Q: The target is a cupin from Pandoraea: MTASSTPSLITFAPAQAGEAIFDHPAEARRVSGNPQRVTRPFYTDALGEFDCGEWTCEPGAWCIAFGPHRQEYFSIIEGRIRISDLEGNASEFGPGDACVIPAGFEGVFEVVEPVRKHFVMFERKAT

The starting minibinder is: GKKKKEEQEEKAKKLLFLVMKAFFLAERVGMSERKLEELGRIMRKLQRDKNDPKAIRKHKKELARIIEELVEEDSAFSSLKEELEKI

Predicted structure:
């Protein structure tokens, strides 16, 4: 295997997406509804630390907890969400808005209107 | 009255946040799936019934029982038990 090749760009064109992954929030974490989530992965690096793609979700709400090494950037393409912490502080995001969910965050992720977002999940593996 | 209704809604919100704290702590310390599901069920009941004082009192009682069981397994839950008693 040669090391001379230059890798190609990965665009978020529909033909470039990996196989769609369908799931729901775990029952124990659900606050309201049982929304279907669809992940369309576009790129994951060799170590699985950098994972990005497109995600859609029906209205509903569930608890999220990020460990000390997991962070997420996202931008909203369509729809509206609300993210709150356990002290009751909440922020809403609609089309064109972006957010970072930092490592250690605990709270509630709510989909208010059917949402489509682009995301980058970063999770540092062992050093 | 209206003031008492607002106090009841705040009580339901405090209970909801407390059970979420208990759920995250239980998950972190490796409590059984049964305990996690019991906590999740209370979360959904509190959200569903947030405007029903009788139901909220019933759910608080159920939460108190589960918190007592959690404290017996891991003393990390003692502060949540104390918090619950103030609600």
């Amino acid at each position: 295997m040669t090391a001379s090749s230059t890798p190609s760009l990965i665009t978020f064109a529909p033909a470039q997406a990996g196989e769609a992954i369908f799931d729901h929030p775990a029952e124990a974490r659900r606050v309201s509804g049982n929304p279907q989530r669809v992940t369309r992965p576009f790129y994951t690096d060799a170590l699985g630390e950098f994972d990005c793609g497109e995600w859609t979700c029906e209205p509903g709400a569930w608890c999220i907890a990020f460990g000390p090494h997991r962070q997420e950037y996202f931008s909203i393409i369509e729809g509206r969400i609300r993210i709150s912490d356990l002290e009751g502080n909440a922020s809403e995001f609609g089309p064109g808005d972006a957010c970072v969910i930092p490592a250690g965050f605990e709270g509630v992720f709510e989909v208010v209107e059917p949402v489509r977002k682009h995301f980058v999940m970063f999770e540092r593996k062992a050093t | 009255g209206k003031k008492k209704k607002e106090e009841q809604e705040e009580k339901a919100k405090k209970l909801l946040f407390l059970v979420m704290k208990a759920f995250f702590l239980a998950e972190r310390v490796g409590m059984s799936e049964r305990k996690l599901e019991e906590l999740g069920r209370i979360m959904r009941k509190l959200q569903r019934d947030k405007n029903d004082p009788k139901a909220i009192r019933k759910h608080k009682k159920e939460l108190a029982r589960i918190i007592e069981e959690l404290v017996e397994e891991d003393s990390a839950f003692s502060s949540l038990k104390e918090e619950l008693e103030k609600i």

A: Every structure and binding outcome here comes from computation, with nothing measured.

Q: Does the binder change E27->K gain or lose predicted affinity against the starting design, our first template?

A: It loses a great deal. Binder E27, in helix 1, forms a salt bridge with target R29. Lysine puts a positive charge there instead, which probably repels the arginine, and the variant has no reliably modelled placement.

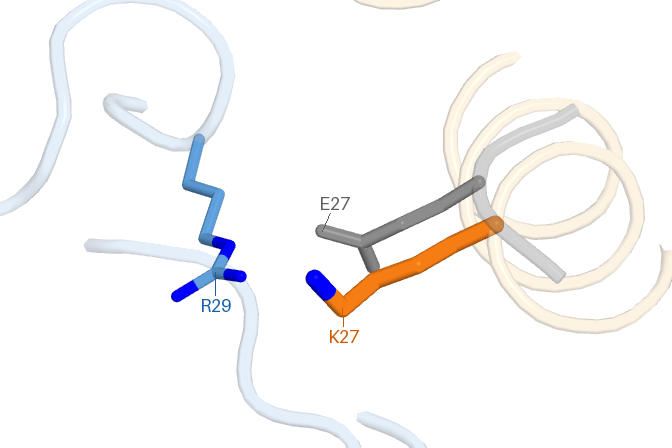
Binder E27->K beside target R29, with the old side chain gray, the new one orange and target residues blue. Only one of the repeated predictions is pictured each time, with dashes for its possible hydrogen bonds; the discussion ignores those that don't recur across predictions.

Q: Would F24->K make predicted binding better or worse?

A: Much worse. Binder F24, also in helix 1, lies against target C63, I64, A65, L86 and E106. With lysine, the docking becomes uncertain. This patch is mostly nonpolar, and burying a charge in it is likely costly, even with a glutamate nearby.

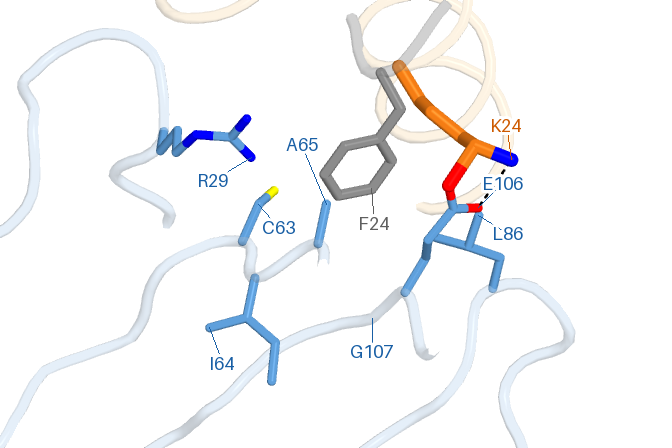
Binder F24->K with target C63, I64, A65, L86 and E106.

Q: What is the predicted verdict on K21->L: tighter, looser or the same?

A: Looser. Binder K21 in helix 1 rests on target L86, so leucine might seem a natural partner, yet no dependable binding position emerges. That contact alone doesn't explain the loss, though lysine's charge may suit the neighboring target E87.

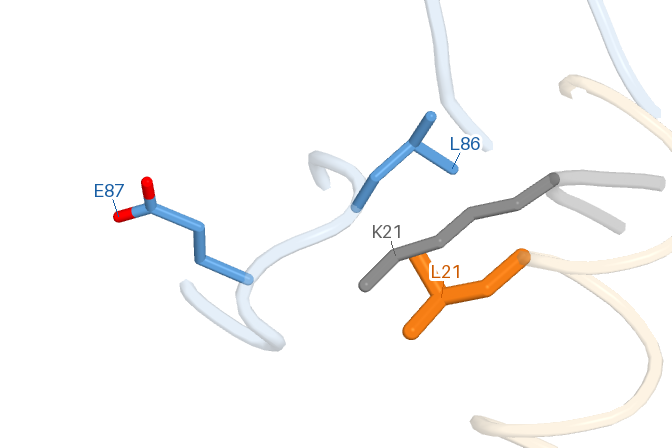
Binder K21->L near target L86 and E87.

Q: Is E37->D expected to weaken or strengthen the grip?

A: Neither, so the template stays. At this helix 2 position, glutamate and the shorter aspartate both just graze target A28. The charge is the same, and there seems to be little contact to lose.

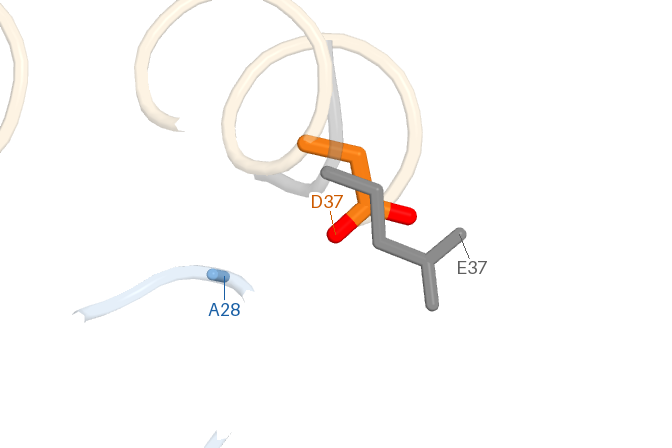
Binder E37->D near target A28.

Q: Does M43->S gain or lose affinity in the prediction?

A: It loses affinity. Binder M43 reaches from helix 2 to target C63, whereas serine only brushes target R30. A small polar side chain probably leaves bare the surface that methionine covers.

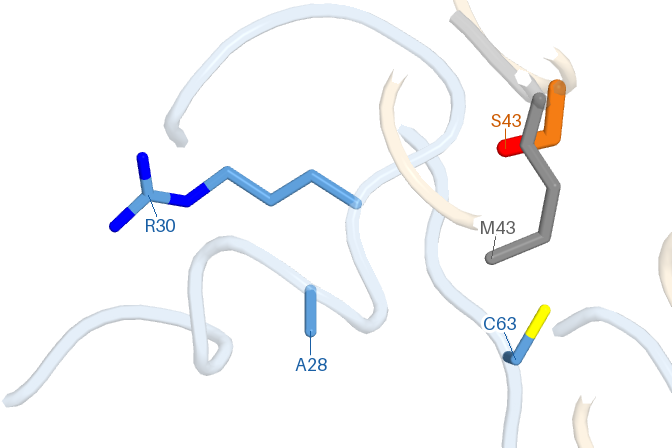
Binder M43->S with target A28, R30 and C63.

Q: Would the modelled binding be better or worse with M20->A?

A: Far better. Binder M20 in helix 1 contacts target V31, C63, L86 and V108, while alanine keeps only a light touch on C63 and L86. However, binder L16 now meets target V31, and binder F17 adds target S84. Methionine may be too bulky here, keeping the helix from settling against the target. This variant becomes the template.

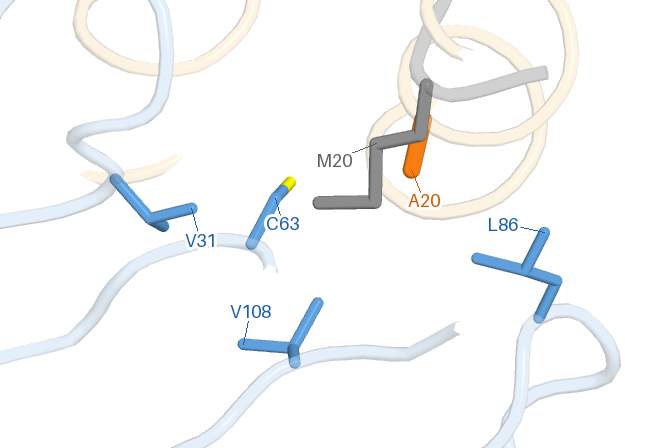
Binder M20->A among target V31, C63, L86 and V108.

Q: Does E37->M come out tighter, looser or the same?

A: Tighter, by prediction. In this template, binder E37 makes no lasting contact, while methionine lies against the target's E27 and A28. It plausibly helps by adding nonpolar contact and removing a negative charge near a target glutamate. The template now carries M20->A/E37->M.

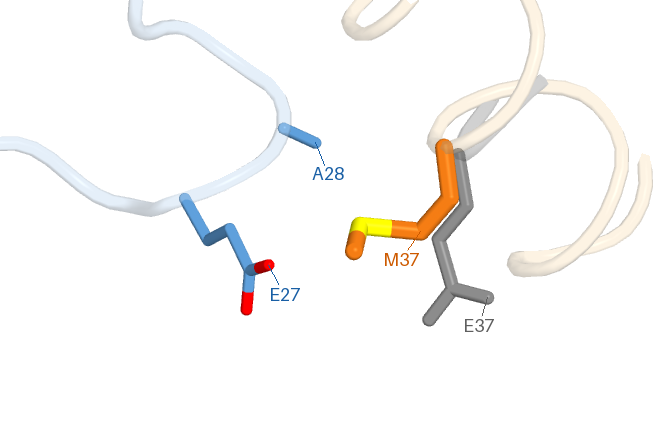
Binder E37->M beside target E27 and A28.

Q: Does R44->L weaken or strengthen the computed grip?

A: It weakens it sharply. Binder R44 in helix 2 hydrogen-bonds to the backbone of target E27 and R30, and leans on target R30 and V31. Leucine still meets R30 and V31, but its side chain cannot donate hydrogen bonds. Those bonds therefore look like the main contribution of arginine.

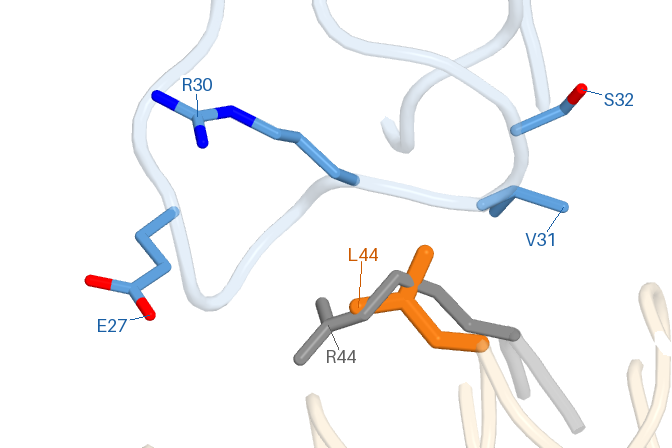
Binder R44->L with target E27, R30, V31 and S32.

Q: Is F24->L/R28->K predicted to gain or lose affinity?

A: It gains. Binder L24 keeps target C63, L86 and E106 but gives up I64 and A65. Further along helix 1, binder K28 preserves the salt bridge that arginine makes with target E106, and binder F23 picks up target C63. Keeping the same chemistry with smaller side chains may allow a snugger fit, though neither change can be credited separately. Both join the template.

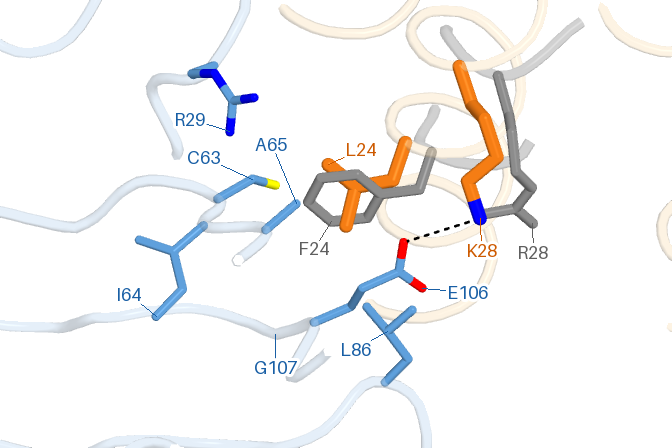
Binder F24->L/R28->K with target R29, C63, I64, A65, L86 and E106.

Q: Would F17->L/F23->I make for better or worse predicted binding?

A: Worse. Both positions are in helix 1. Binder F17 spreads over target S84, D85, L86, G88 and V108, of which leucine keeps only L86. Binder F23 contacts target A28, R29 and C63, while isoleucine hardly reaches A28. New contacts from binder L24 to target A65 and binder M43 to target V31 apparently don't make up the difference. This variant alone can't show which ring is missed.

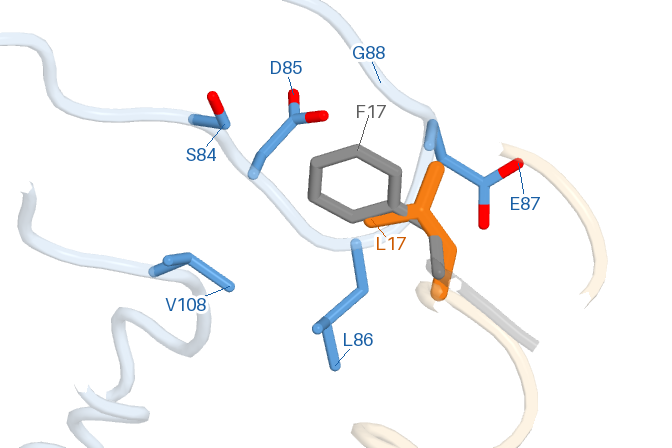
Binder F17->L with target S84, D85, L86, G88 and V108.

Q: What is the computed verdict on K21->L in the current template?

A: Much looser. Binder K21 now forms a salt bridge with target E87 as well as resting on L86. Leucine cannot pair with that charge, and again the complex can't be modelled with confidence. The added salt bridge may be why the penalty is larger than before.

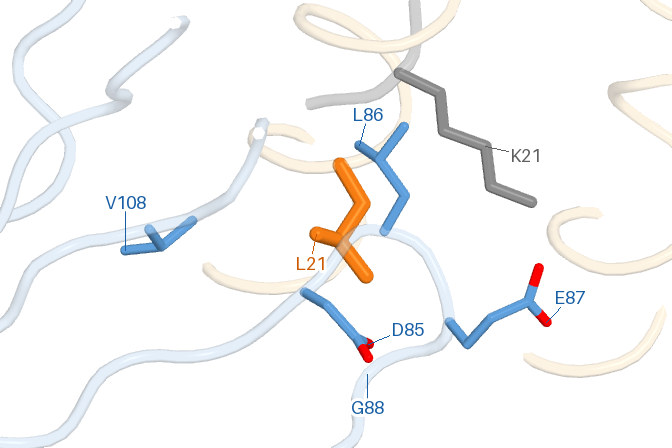
Binder K21->L near target D85, L86, E87 and G88.

Q: Should M43->L weaken or strengthen the modelled grip?

A: It weakens it. Binder M43 here contacts target R29 and C63. Leucine meets target V31 instead, and binder L16 loses its own contact with V31. Since serine also gives up C63, the position seems to need methionine's long, flexible reach, and being nonpolar is not enough.

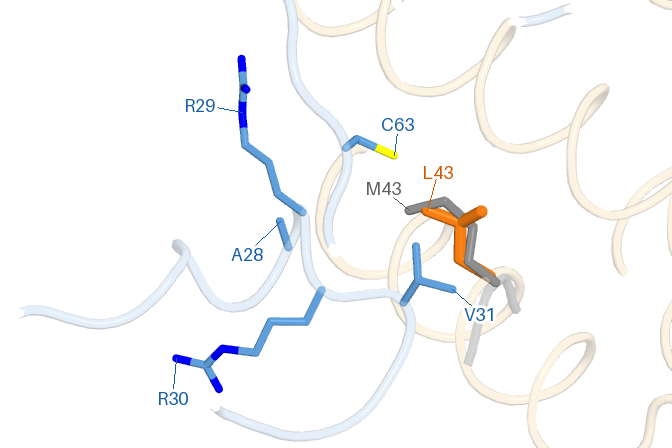
Binder M43->L with target R29, V31 and C63.

Q: Does Q47->F gain or lose expected affinity?

A: Neither. Binder Q47 in helix 2 sits against target V31. Phenylalanine keeps that contact and adds target S32, but binder L16 slips off V31. The gain and loss may cancel, and the template keeps glutamine.

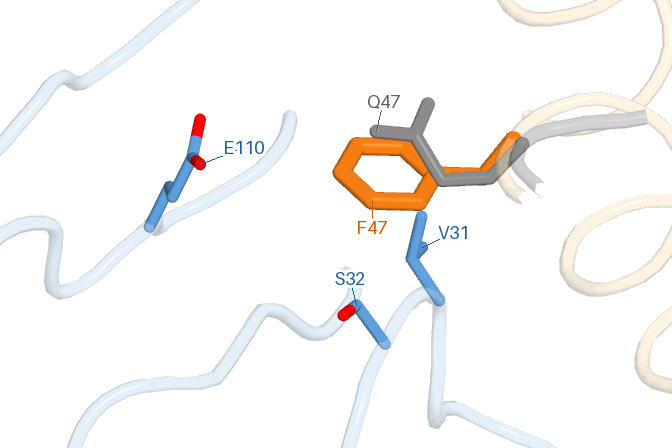
Binder Q47->F beside target V31 and S32.

Q: Would L36->F be better or worse in the prediction?

A: Worse. At this helix 2 position, leucine and phenylalanine alike only skim target A28, so the contacts don't explain the drop. The larger ring might disturb the binder's own packing.

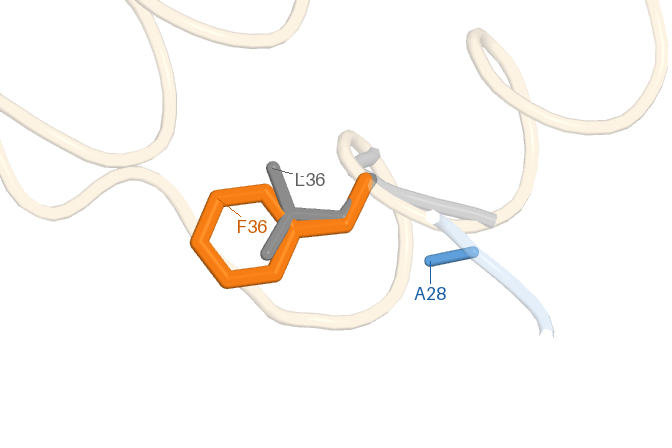
Binder L36->F near target A28.

Q: Is E33->Q predicted to be tighter, looser or the same?

A: About the same. Binder E33 in helix 2 is at the fringe of the interface, scarcely meeting target A28, and so is glutamine. Its charge appears to matter little, and the template is unchanged.

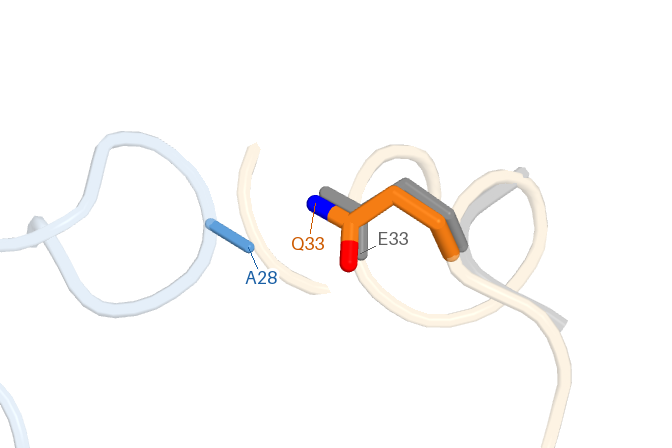
Binder E33->Q near target A28.

Q: Does F17->M/L36->I weaken or strengthen the predicted grip?

A: It weakens it. Binder M17 keeps target L86 and G88 but loses S84, D85 and V108. Binder I36 stays as marginal to target A28 as leucine is. The missing coverage by the flat ring is a plausible cause, but position 36 has already shown itself sensitive, so either change could contribute.

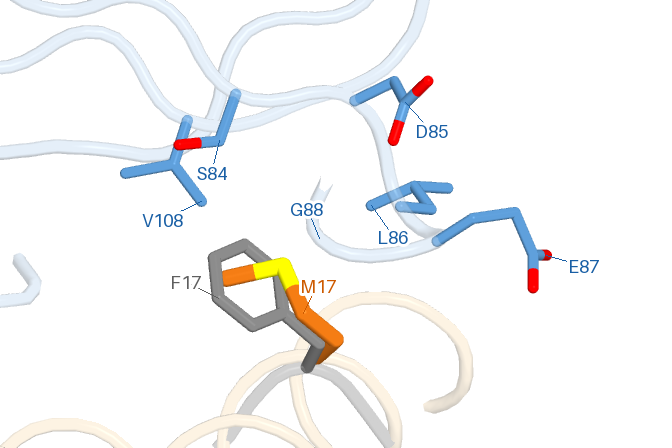
Binder F17->M with target S84, D85, L86, G88 and V108.

Q: Does F23->I by itself gain or lose modelled affinity?

A: Neither, and the template keeps phenylalanine. Isoleucine gives up target R29 and C63 and only grazes A28, but binder L24 gains target A65 and binder M43 gains target V31, perhaps compensating. This suggests that the loss with F17->L/F23->I comes mainly from position 17.

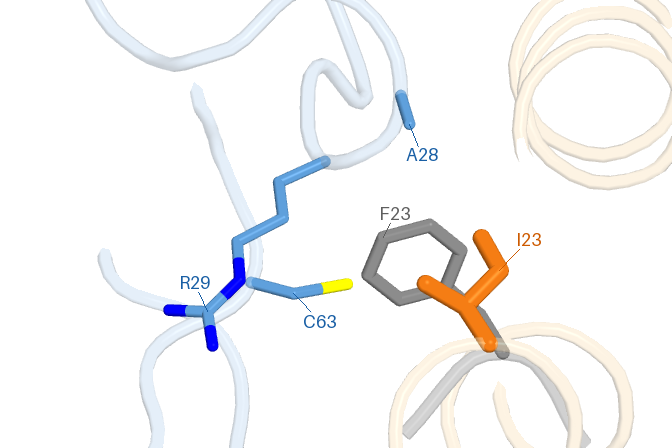
Binder F23->I with target A28, R29 and C63.

Q: Would K21->R/Q47->G make computed binding better or worse?

A: Worse. Binder R21 still rests on target L86 but forms no salt bridge with E87, despite its positive charge. Binder G47 loses the contact with target V31, and glycine also tends to destabilize helices. Either change could be responsible.

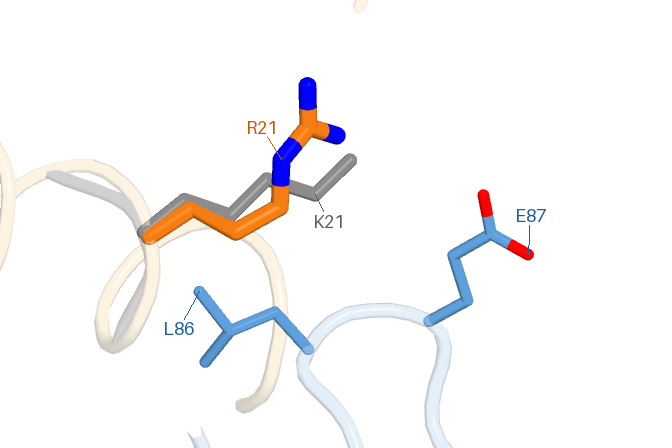
Binder K21->R near target L86 and E87.

Q: Which design is best overall?

A: The template carrying M20->A/F24->L/R28->K/E37->M. It is predicted to bind far better than the start, with a confidently modelled interface.

Its sequence is: GKKKKEEQEEKAKKLLFLVAKAFLLAEKVGMSERKLMELGRIMRKLQRDKNDPKAIRKHKKELARIIEELVEEDSAFSSLKEELEKI

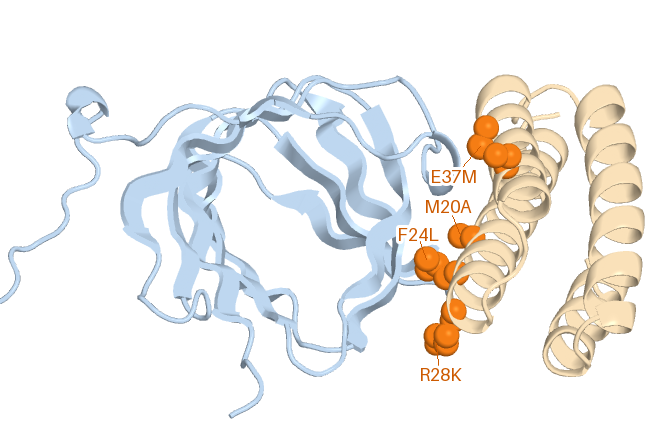
The whole final complex, with the target pale blue, the binder pale orange and the side chains that differ from the start as orange spheres.

Q: What does this target want from a binder?

A: The predictions favor a close nonpolar fit around target C63 and L86, flanked by matched charges. In binder helix 1, that means phenylalanine at 17 to cover the stretch from target S84 to G88, a small alanine at 20, and a nonpolar residue at 24, where leucine does well in combination with K28. Binder E27 pairs with target R29, binder K21 with target E87, and binder K28 with target E106.

In helix 2, they favor methionine at 37 against target E27 and A28, methionine at 43 to reach target C63, and arginine at 44 to hydrogen-bond to the target backbone. Binder positions 23, 33 and 47 each tolerate the one substitution tried alone there.

The predictions argue most strongly against a positive charge at binder 24 or 27, leucine in place of K21 or R44, and the bulk of methionine at 20. They also disfavor shorter side chains at 43, a ring at 36 and, less certainly, giving up the ring at 17.